Side-chain swaps in a minibinder against a PTS nitrogen regulatory IIA protein

The target was the PTS system nitrogen regulatory IIA protein from Oxalobacteraceae.

Target sequence: MHAEKLVQQDFLKSSFAKFLFPENIRLDVDASSKAEVFALIAATFEREHQLNSAQICQGLLAREKLESTALGCGVALPHAQIAGLGAPMMGFIRTRSPIAFDAPDGQPVSAILVLLVPAKGSQEYLQLLAEIADALCDERFRDDLNAASDQYAAWELFVRWRPTYVH

Starting binder: MELTEEEKKLAEEMEKEVKKEIRKYEGLGPKVFAKIMFNVAEAIDPKVGVEVLRKEAKEQSPEIAKIIDEVLDKYLG

Predicted starting complex, target first:
């Protein structure tokens, strides 16, 4: 295996590059509740992408009421279907202090990956969602995300994400 | 309920992805893994995605299937 092949793999980007932007990443925020996090990210989507913040916040809260989107290991995946959205859009919030999120392992959450989806699914979204599942299952990815120094470092972790090939 | 042709195509593609993903939970607690899979499948499509996940979990992992059913019961209220 040549070093040139390993270097070329460093230029491959995940599906996150299409749907997650640095301006939608907020680290070390002082939010203390789910409602505050959802309001913060909804305002970010409105400011940066001219989306309807009330619609987004209401959608996130409505989904959360059905069954918590906390996954465990300090991570949550809040999501909502947004009418009029042409493609998925993601945001990421890391809180300065972990917050209560009713997680299955009883742990509070500090890493919050927010996903807005269009009304209809597609094969393009399947690849993104498979990559979200893969990344969140990976302990090293979660640790690196918690240690990221700024929004651009966090963005690079997502964009350069891919499953480890050990064989 | 009858599935549209679009929903049938989505179900076929999701079946392939779910089969691959269910095999990955060994290094992760079953509750955390089941929550990841449920929330991703539900984000894709709350009707088609959840049903595909339930079916594949029952075929491949009774432990995950039980947890998925518990999550779904709470989700449905």
């Amino acid at each position: 295996m040549h070093a040139e092949k390993l270097v070329q793999q460093d230029f491959l980007k995940s599906s996150f590059a299409k749907f997650l932007f640095p301006e939608n990443i907020r680290l070390d925020v002082d939010a203390s509740s789910k409602a505050e996090v959802f309001a913060l990210i909804a305002a970010t989507f409105e400011r940066e992408h001219q989306l309807n913040s009330a619609q987004i916040c209401q959608g996130l809260l409505a989904r959360e009421k059905l069954e918590s989107t906390a996954l465990g290991c300090g991570v949550a995946l809040p999501h909502a279907q947004i009418a009029g959205l042409g493609a998925p859009m993601m945001g990421f919030i890391r809180t300065r202090s972990p917050i209560a999120f009713d997680a299955p392992d009883g742990q509070p959450v500090s890493a919050i990956l927010v996903l807005l989806v269009p009304a209809k699914g597609s094969q393009e979204y399947l690849q993104l969602l498979a990559e979200i599942a893969d990344a969140l299952c990976d302990e090293r990815f979660r640790d690196d995300l918690n240690a990221a120094s700024d929004q651009y470092a966090a963005w690079e972790l997502f964009v350069r994400w891919r499953p480890t090939y050990v064989h | 309920m009858e599935l549209t042709e679009e929903e049938k195509k989505l179900a076929e593609e999701m079946e392939k992805e779910v089969k691959k993903e269910i095999r990955k939970y060994e290094g992760l607690g079953p509750k955390v893994f089941a929550k990841i899979m449920f929330n991703v499948a539900e984000a894709i499509d709350p009707k088609v995605g959840v049903e595909v996940l339930r079916k594949e979990a029952k075929e491949q992992s009774p432990e995950i299937a039980k947890i998925i059913d518990e999550v779904l019961d709470k989700y449905l209220g």

Structures and outcomes were computed rather than measured, with each effect inferred by comparing predicted interfaces.

1. The first mutant had tyrosine in place of binder Lys31, which grazed target Pro104, and glutamate in place of Lys35, which paired with target Glu67 and hydrogen-bonded to nearby backbone. Predicted affinity fell sharply. The binder docked differently, with Tyr31 against target Leu66 and Glu67, and Glu35 paired with target Arg63. Charge reversal beside Glu67 probably disfavored the original arrangement.

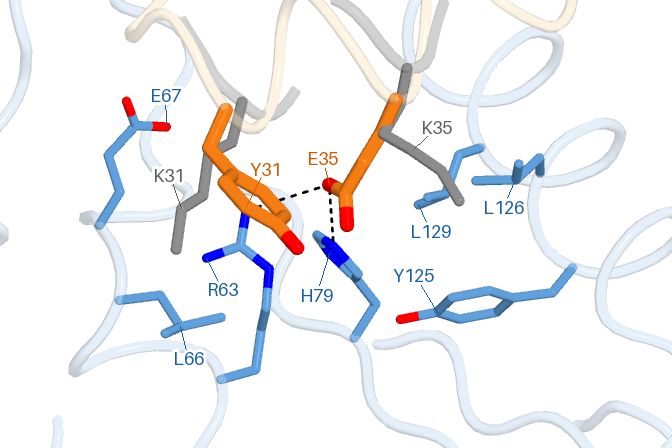
Tyr31 and Glu35 (orange) near target Arg63 and Glu67 (blue), with the old side chains (gray) superimposed on the new pose. Each close-up shows one of several predicted models, with close polar atoms joined by dashes; a bond that most other predictions lack is treated as absent in the text.

2. Arginine went in place of binder Val32, which lay against target Gly72 and Cys73, and leucine in place of Glu42, which salt-bridged target Arg63 and hydrogen-bonded to His79. The predicted effect was strongly negative. No reliable complex emerged, perhaps because arginine crowded the target loop or leucine could not make those polar bonds.

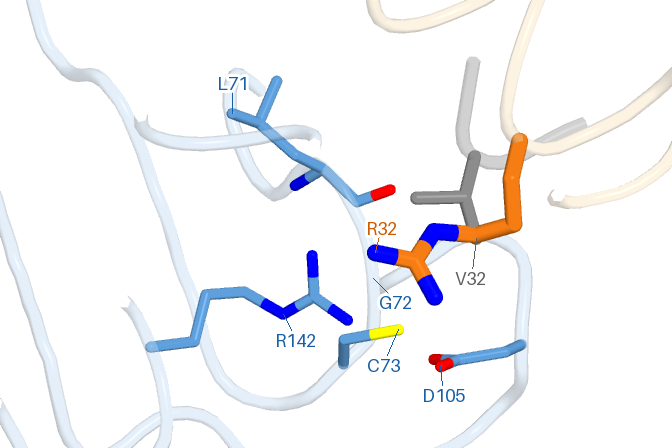
Arg32 near target Gly72 and Cys73, overlaid on the earlier pose.

3. This mutant carried isoleucine in place of binder Glu21, near the like-charged target Asp134, and glutamine in place of Glu42, the partner of target Arg63. The modelled interaction got weaker. Ile21 met target Ala133, while Gln42 hydrogen-bonded to target Arg63 and His79. Neutral glutamine could not form the salt bridge, a possible cause.

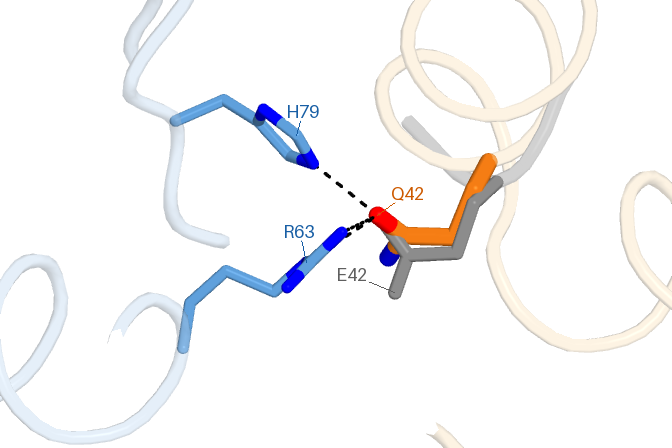
Gln42 with target Arg63 and His79.

4. Glutamate was tried in place of binder Val40, which rested on target Leu129 and Ala133, with threonine in place of Ala43, beside target His79. The pair was predicted to be very harmful. The binder could not be placed confidently, plausibly because burying a charge against nonpolar residues is costly.

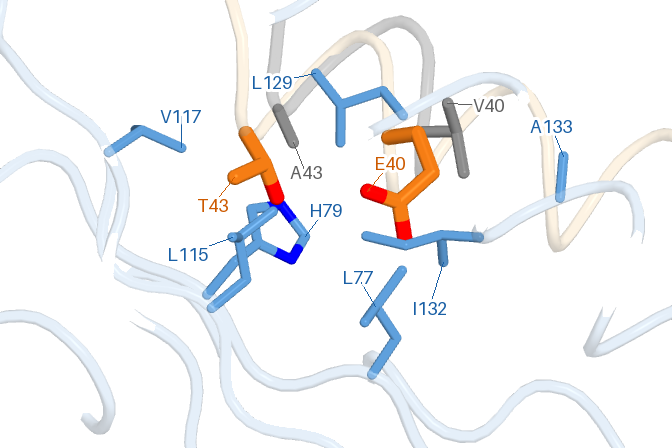
Glu40 and Thr43 near target His79, Leu129 and Ala133, overlaid on the earlier pose.

5. On helix 1, phenylalanine went in place of binder Glu13, which touched target Leu126, and glutamine in place of Glu17, which skimmed target Ala130. Predicted affinity rose, making this the best design so far and the basis for further swaps. Phe13 lay on Leu126, Gln17 settled against Ala130, and binder Lys20 gained a salt bridge to target Asp134. Uncharged side chains probably suited this nonpolar patch, though neither swap was tested alone.

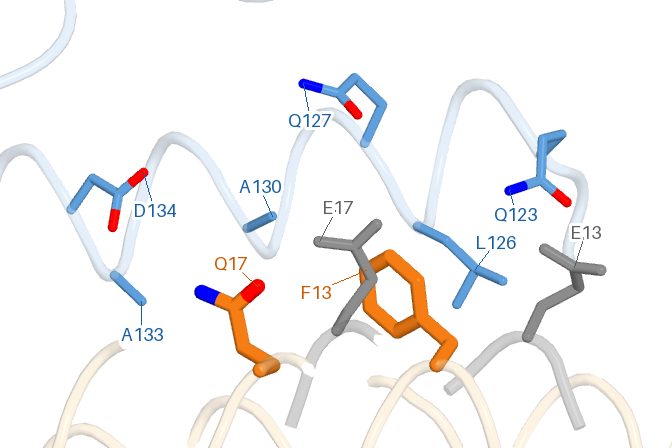
Phe13 and Gln17 with target Leu126 and Ala130.

6. Aspartate was put in place of both binder Glu21, against target Asp134, and Tyr25, which had no consistent target contact. Predicted affinity was far lower than for the best design so far. Docking became uncertain, possibly reflecting extra negative charge near Asp134 or aspartate's poor fit in helices.

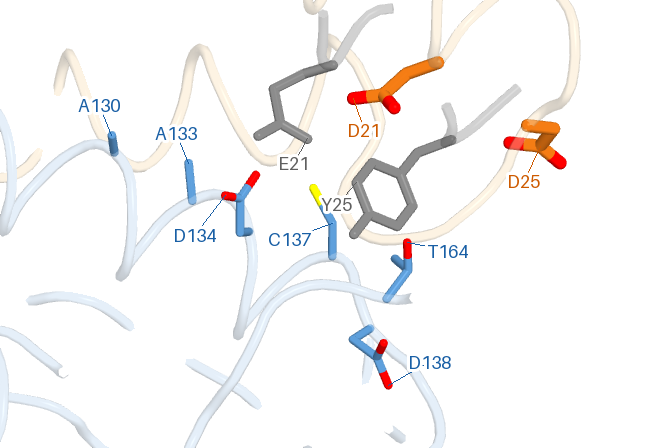
Asp21 and Asp25 near target Asp134 and Asp138, overlaid on the earlier pose.

7. This mutant had isoleucine in place of binder Phe13, on target Leu126, and leucine in place of Lys24, now only brushing target Thr164. The predicted effect was negative. Ile13 scarcely reached Leu126, and Leu24 only grazed target Val166. The smaller side chain at position 13 may have covered the patch less well.

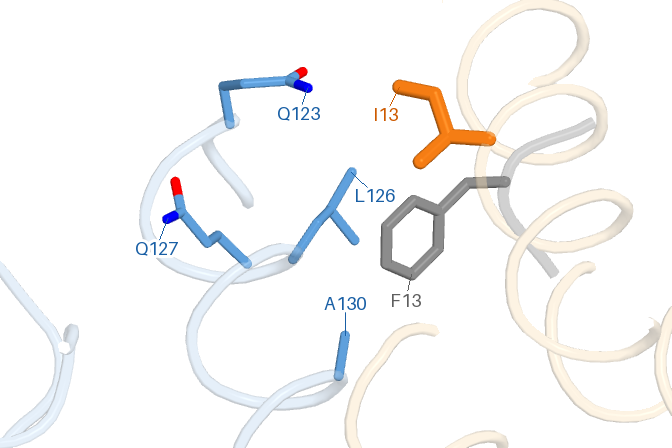
Ile13 with target Gln123 and Leu126.

8. Histidine went in place of binder Tyr25, which lacked a steady target partner, and glutamate in place of Phe38, marginally touching target Arg63 and Glu67. Predicted affinity fell steeply, and no dependable binding mode was found. Such faint contacts did not explain the loss; the rings may have supported the binder's own fold.

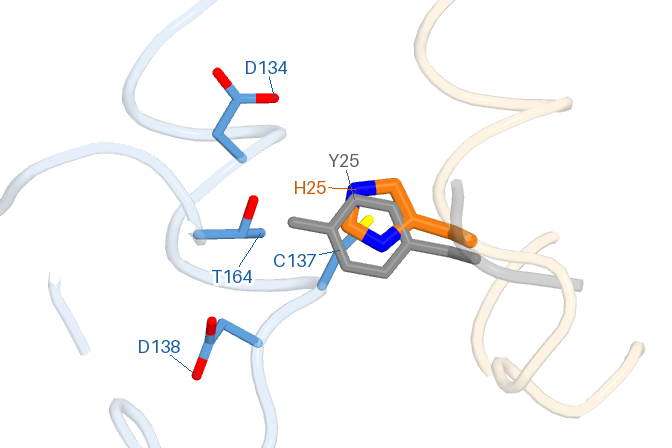
His25 near target Asp134 and Cys137, overlaid on the earlier pose.

9. Serine was placed at binder position 21 in place of the glutamate against target Asp134, with isoleucine in place of Val32, beside target Gly72 and Cys73. The swaps were predicted to be harmless, but offered no gain and were not kept. Both new residues touched the target only lightly. Any relief of charge repulsion may have been offset by loss of binder Lys20's salt bridge.

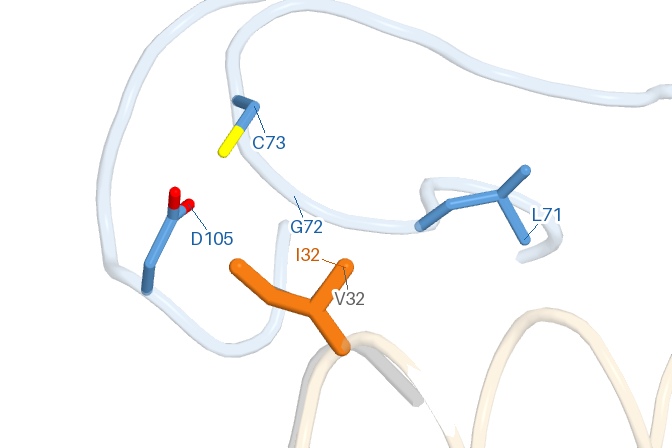
Ile32 with target Leu71, Gly72 and Cys73.

10. The mutant carried phenylalanine in place of binder Leu28, on target Cys137, and tyrosine in place of Glu42, bonded to target Arg63 and His79. The modelled interaction got much weaker. No convincing complex formed; either ring could have been too bulky, and tyrosine lacked the charge for Arg63.

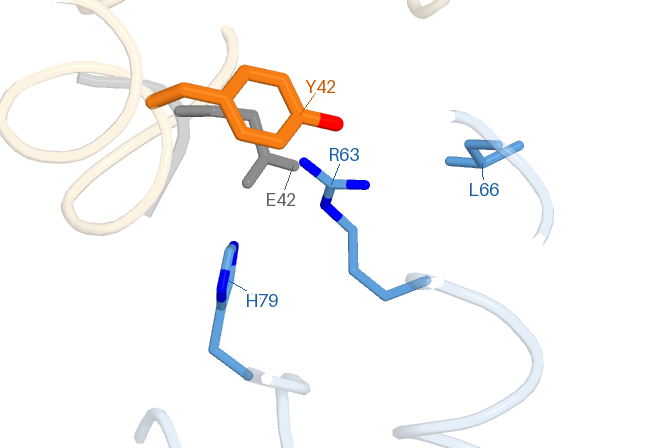
Tyr42 near target Arg63 and His79, overlaid on the earlier pose.

11. Isoleucine in place of binder Phe13, on target Leu126, was now combined with asparagine in place of Glu42, paired with target Arg63. Predicted affinity was much lower. The binder shifted, Ile13 met target Gln123, and Asn42 found no steady partner. Asparagine was probably too short, as well as uncharged, to hold Arg63 and His79.

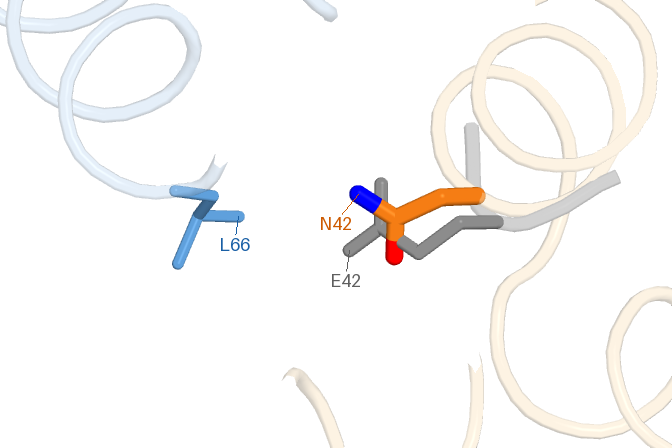
Asn42 and target Leu66, with the old binder superimposed on the new pose.

12. Isoleucine went in place of binder Glu21, beside target Asp134, and phenylalanine in place of Asn39, which hydrogen-bonded to target Arg63 and touched Leu71 and His79. The predicted effect was severely negative. Ile21 made no lasting contact. Phe39 lay against target Thr69, Leu71 and His79 without the hydrogen bond, and binder Val32 left the target loop, suggesting that the ring wedged the surfaces apart.

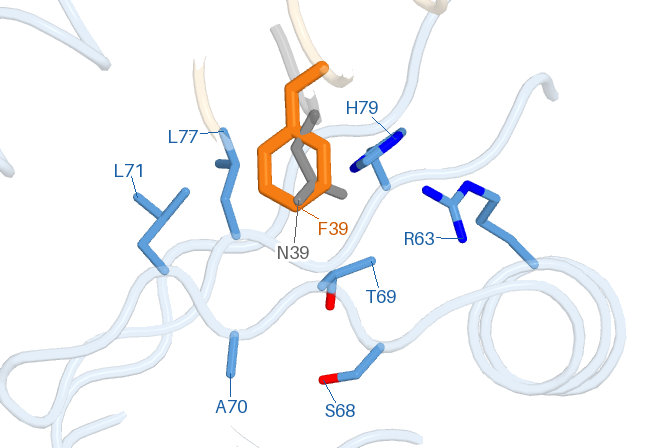
Phe39 with target Arg63, Thr69, Leu71 and His79.

13. Glutamine was tested in place of binder Phe38, at the fringe of target Arg63 and Glu67, with threonine in place of Val40, on target Leu129 and Ala133. Together they were predicted to be highly harmful. The binder's placement was uncertain. Threonine resembles valine in shape, so its hydroxyl or the loss of the Phe38 ring may have been responsible.

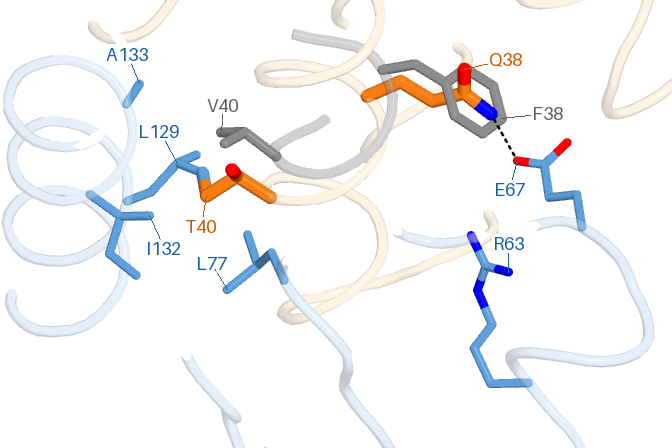
Gln38 and Thr40 with target Arg63, Glu67, Leu129 and Ala133.

14. Proline went in place of both binder Glu21, near target Asp134, and Glu42, bonded to target Arg63 and His79. Predicted affinity fell drastically, leaving no trustworthy complex. Proline cannot donate a backbone hydrogen bond and probably disrupted both helices.

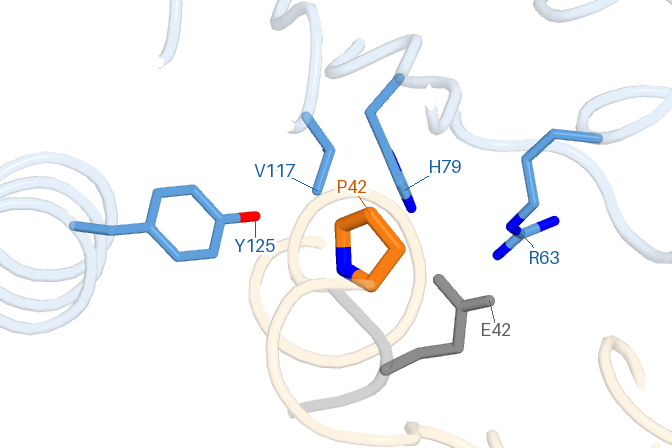
Pro42 near target Arg63 and His79, overlaid on the earlier pose.

15. This mutant combined isoleucine in place of binder Glu21, against target Asp134, with threonine in place of Ile36, nestled among target Leu71, Ala133, Leu136 and Cys137. The modelled interaction got weaker. Ile21 made only glancing contacts, Thr36 lost Leu136, and binder Lys20 lost its salt bridge to Asp134. The contacts did not establish which swap was responsible.

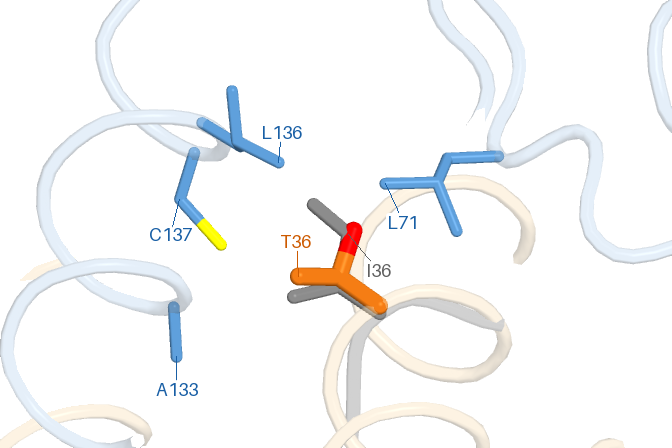
Thr36 with target Leu71, Ala133, Leu136 and Cys137.

16. Glutamate returned in place of binder Phe13, on target Leu126, and arginine went in place of Tyr75, which covered target Arg63, Leu66 and Glu67 from helix 4. The predicted effect was strongly negative. Glu13 still touched Leu126, while Arg75 kept Leu66 but sat close to Arg63. Charge repulsion there probably compounded the loss of both rings.

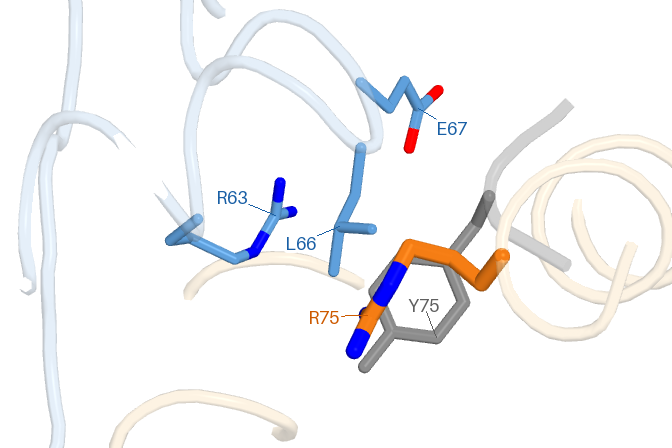
Arg75 with target Arg63, Leu66 and Glu67.

17. Valine went in place of binder Gln17, on target Ala130, with threonine in place of Ile36, among target Leu71, Ala133, Leu136 and Cys137. Predicted affinity rose, and both swaps were kept. Val17 rested on Ala130, Thr36 retained Leu71 and Leu136, and binder Phe33 regained contact with Cys137. Valine plausibly suited the small, nonpolar alanine. Thr36 also appeared in mutant 15, so its own contribution remained unclear.

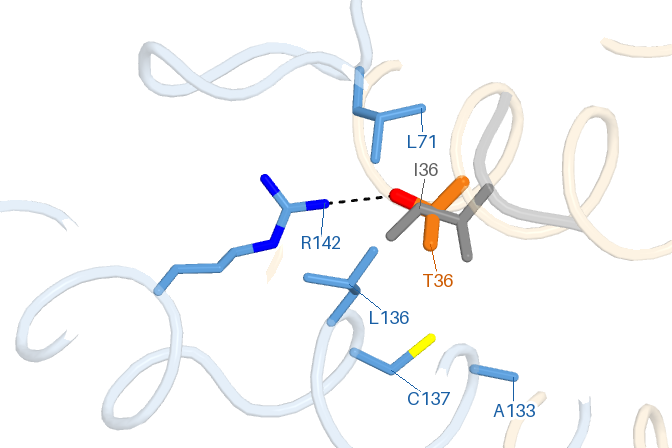
Thr36 with target Leu71, Leu136 and Cys137.

Mutant 17 was the best design overall. It differed from the start by Phe13, Val17 and Thr36, with higher predicted affinity and a confidently modelled interface.

Final binder: MELTEEEKKLAEFMEKVVKKEIRKYEGLGPKVFAKTMFNVAEAIDPKVGVEVLRKEAKEQSPEIAKIIDEVLDKYLG

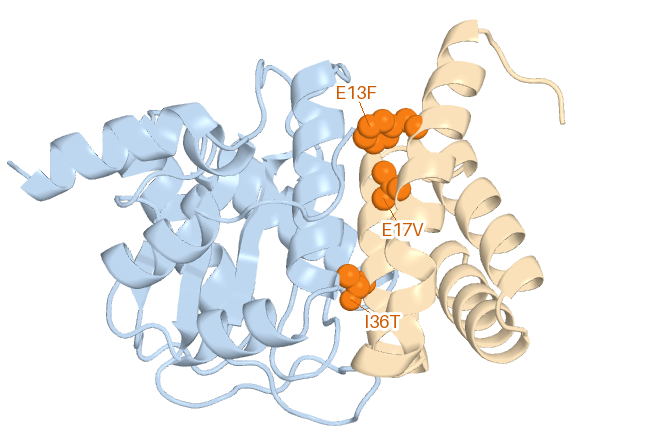
The final complex, with the target pale blue, the binder pale orange and the changed side chains as orange spheres.

Because swaps came in pairs, the preferences of single positions were inferred. The predictions favored nonpolar cover for target Leu126, Leu129, Ala130 and Ala133, supplied by binder Leu10, Phe13, Val17, Val40 and Ile44. Position 36 accommodated isoleucine or threonine against target Leu71. They also favored keeping the binder's polar anchors: Lys35 for target Glu67 and the adjoining backbone, Asn39 for target Arg63, and Glu42 for target Arg63 and His79. Every mutant that replaced Glu42 had lower predicted affinity. Binder Tyr75 was best left aromatic, as were Tyr25 and Phe38 despite their scant target contact.

The predictions argued against charge reversal at binder position 35, positive charge at 75, polar residues at 40, bulky side chains at 28, 32 or 39, and prolines within the helices. No mutant that removed the like charge between binder Glu21 and target Asp134 brought a predicted gain.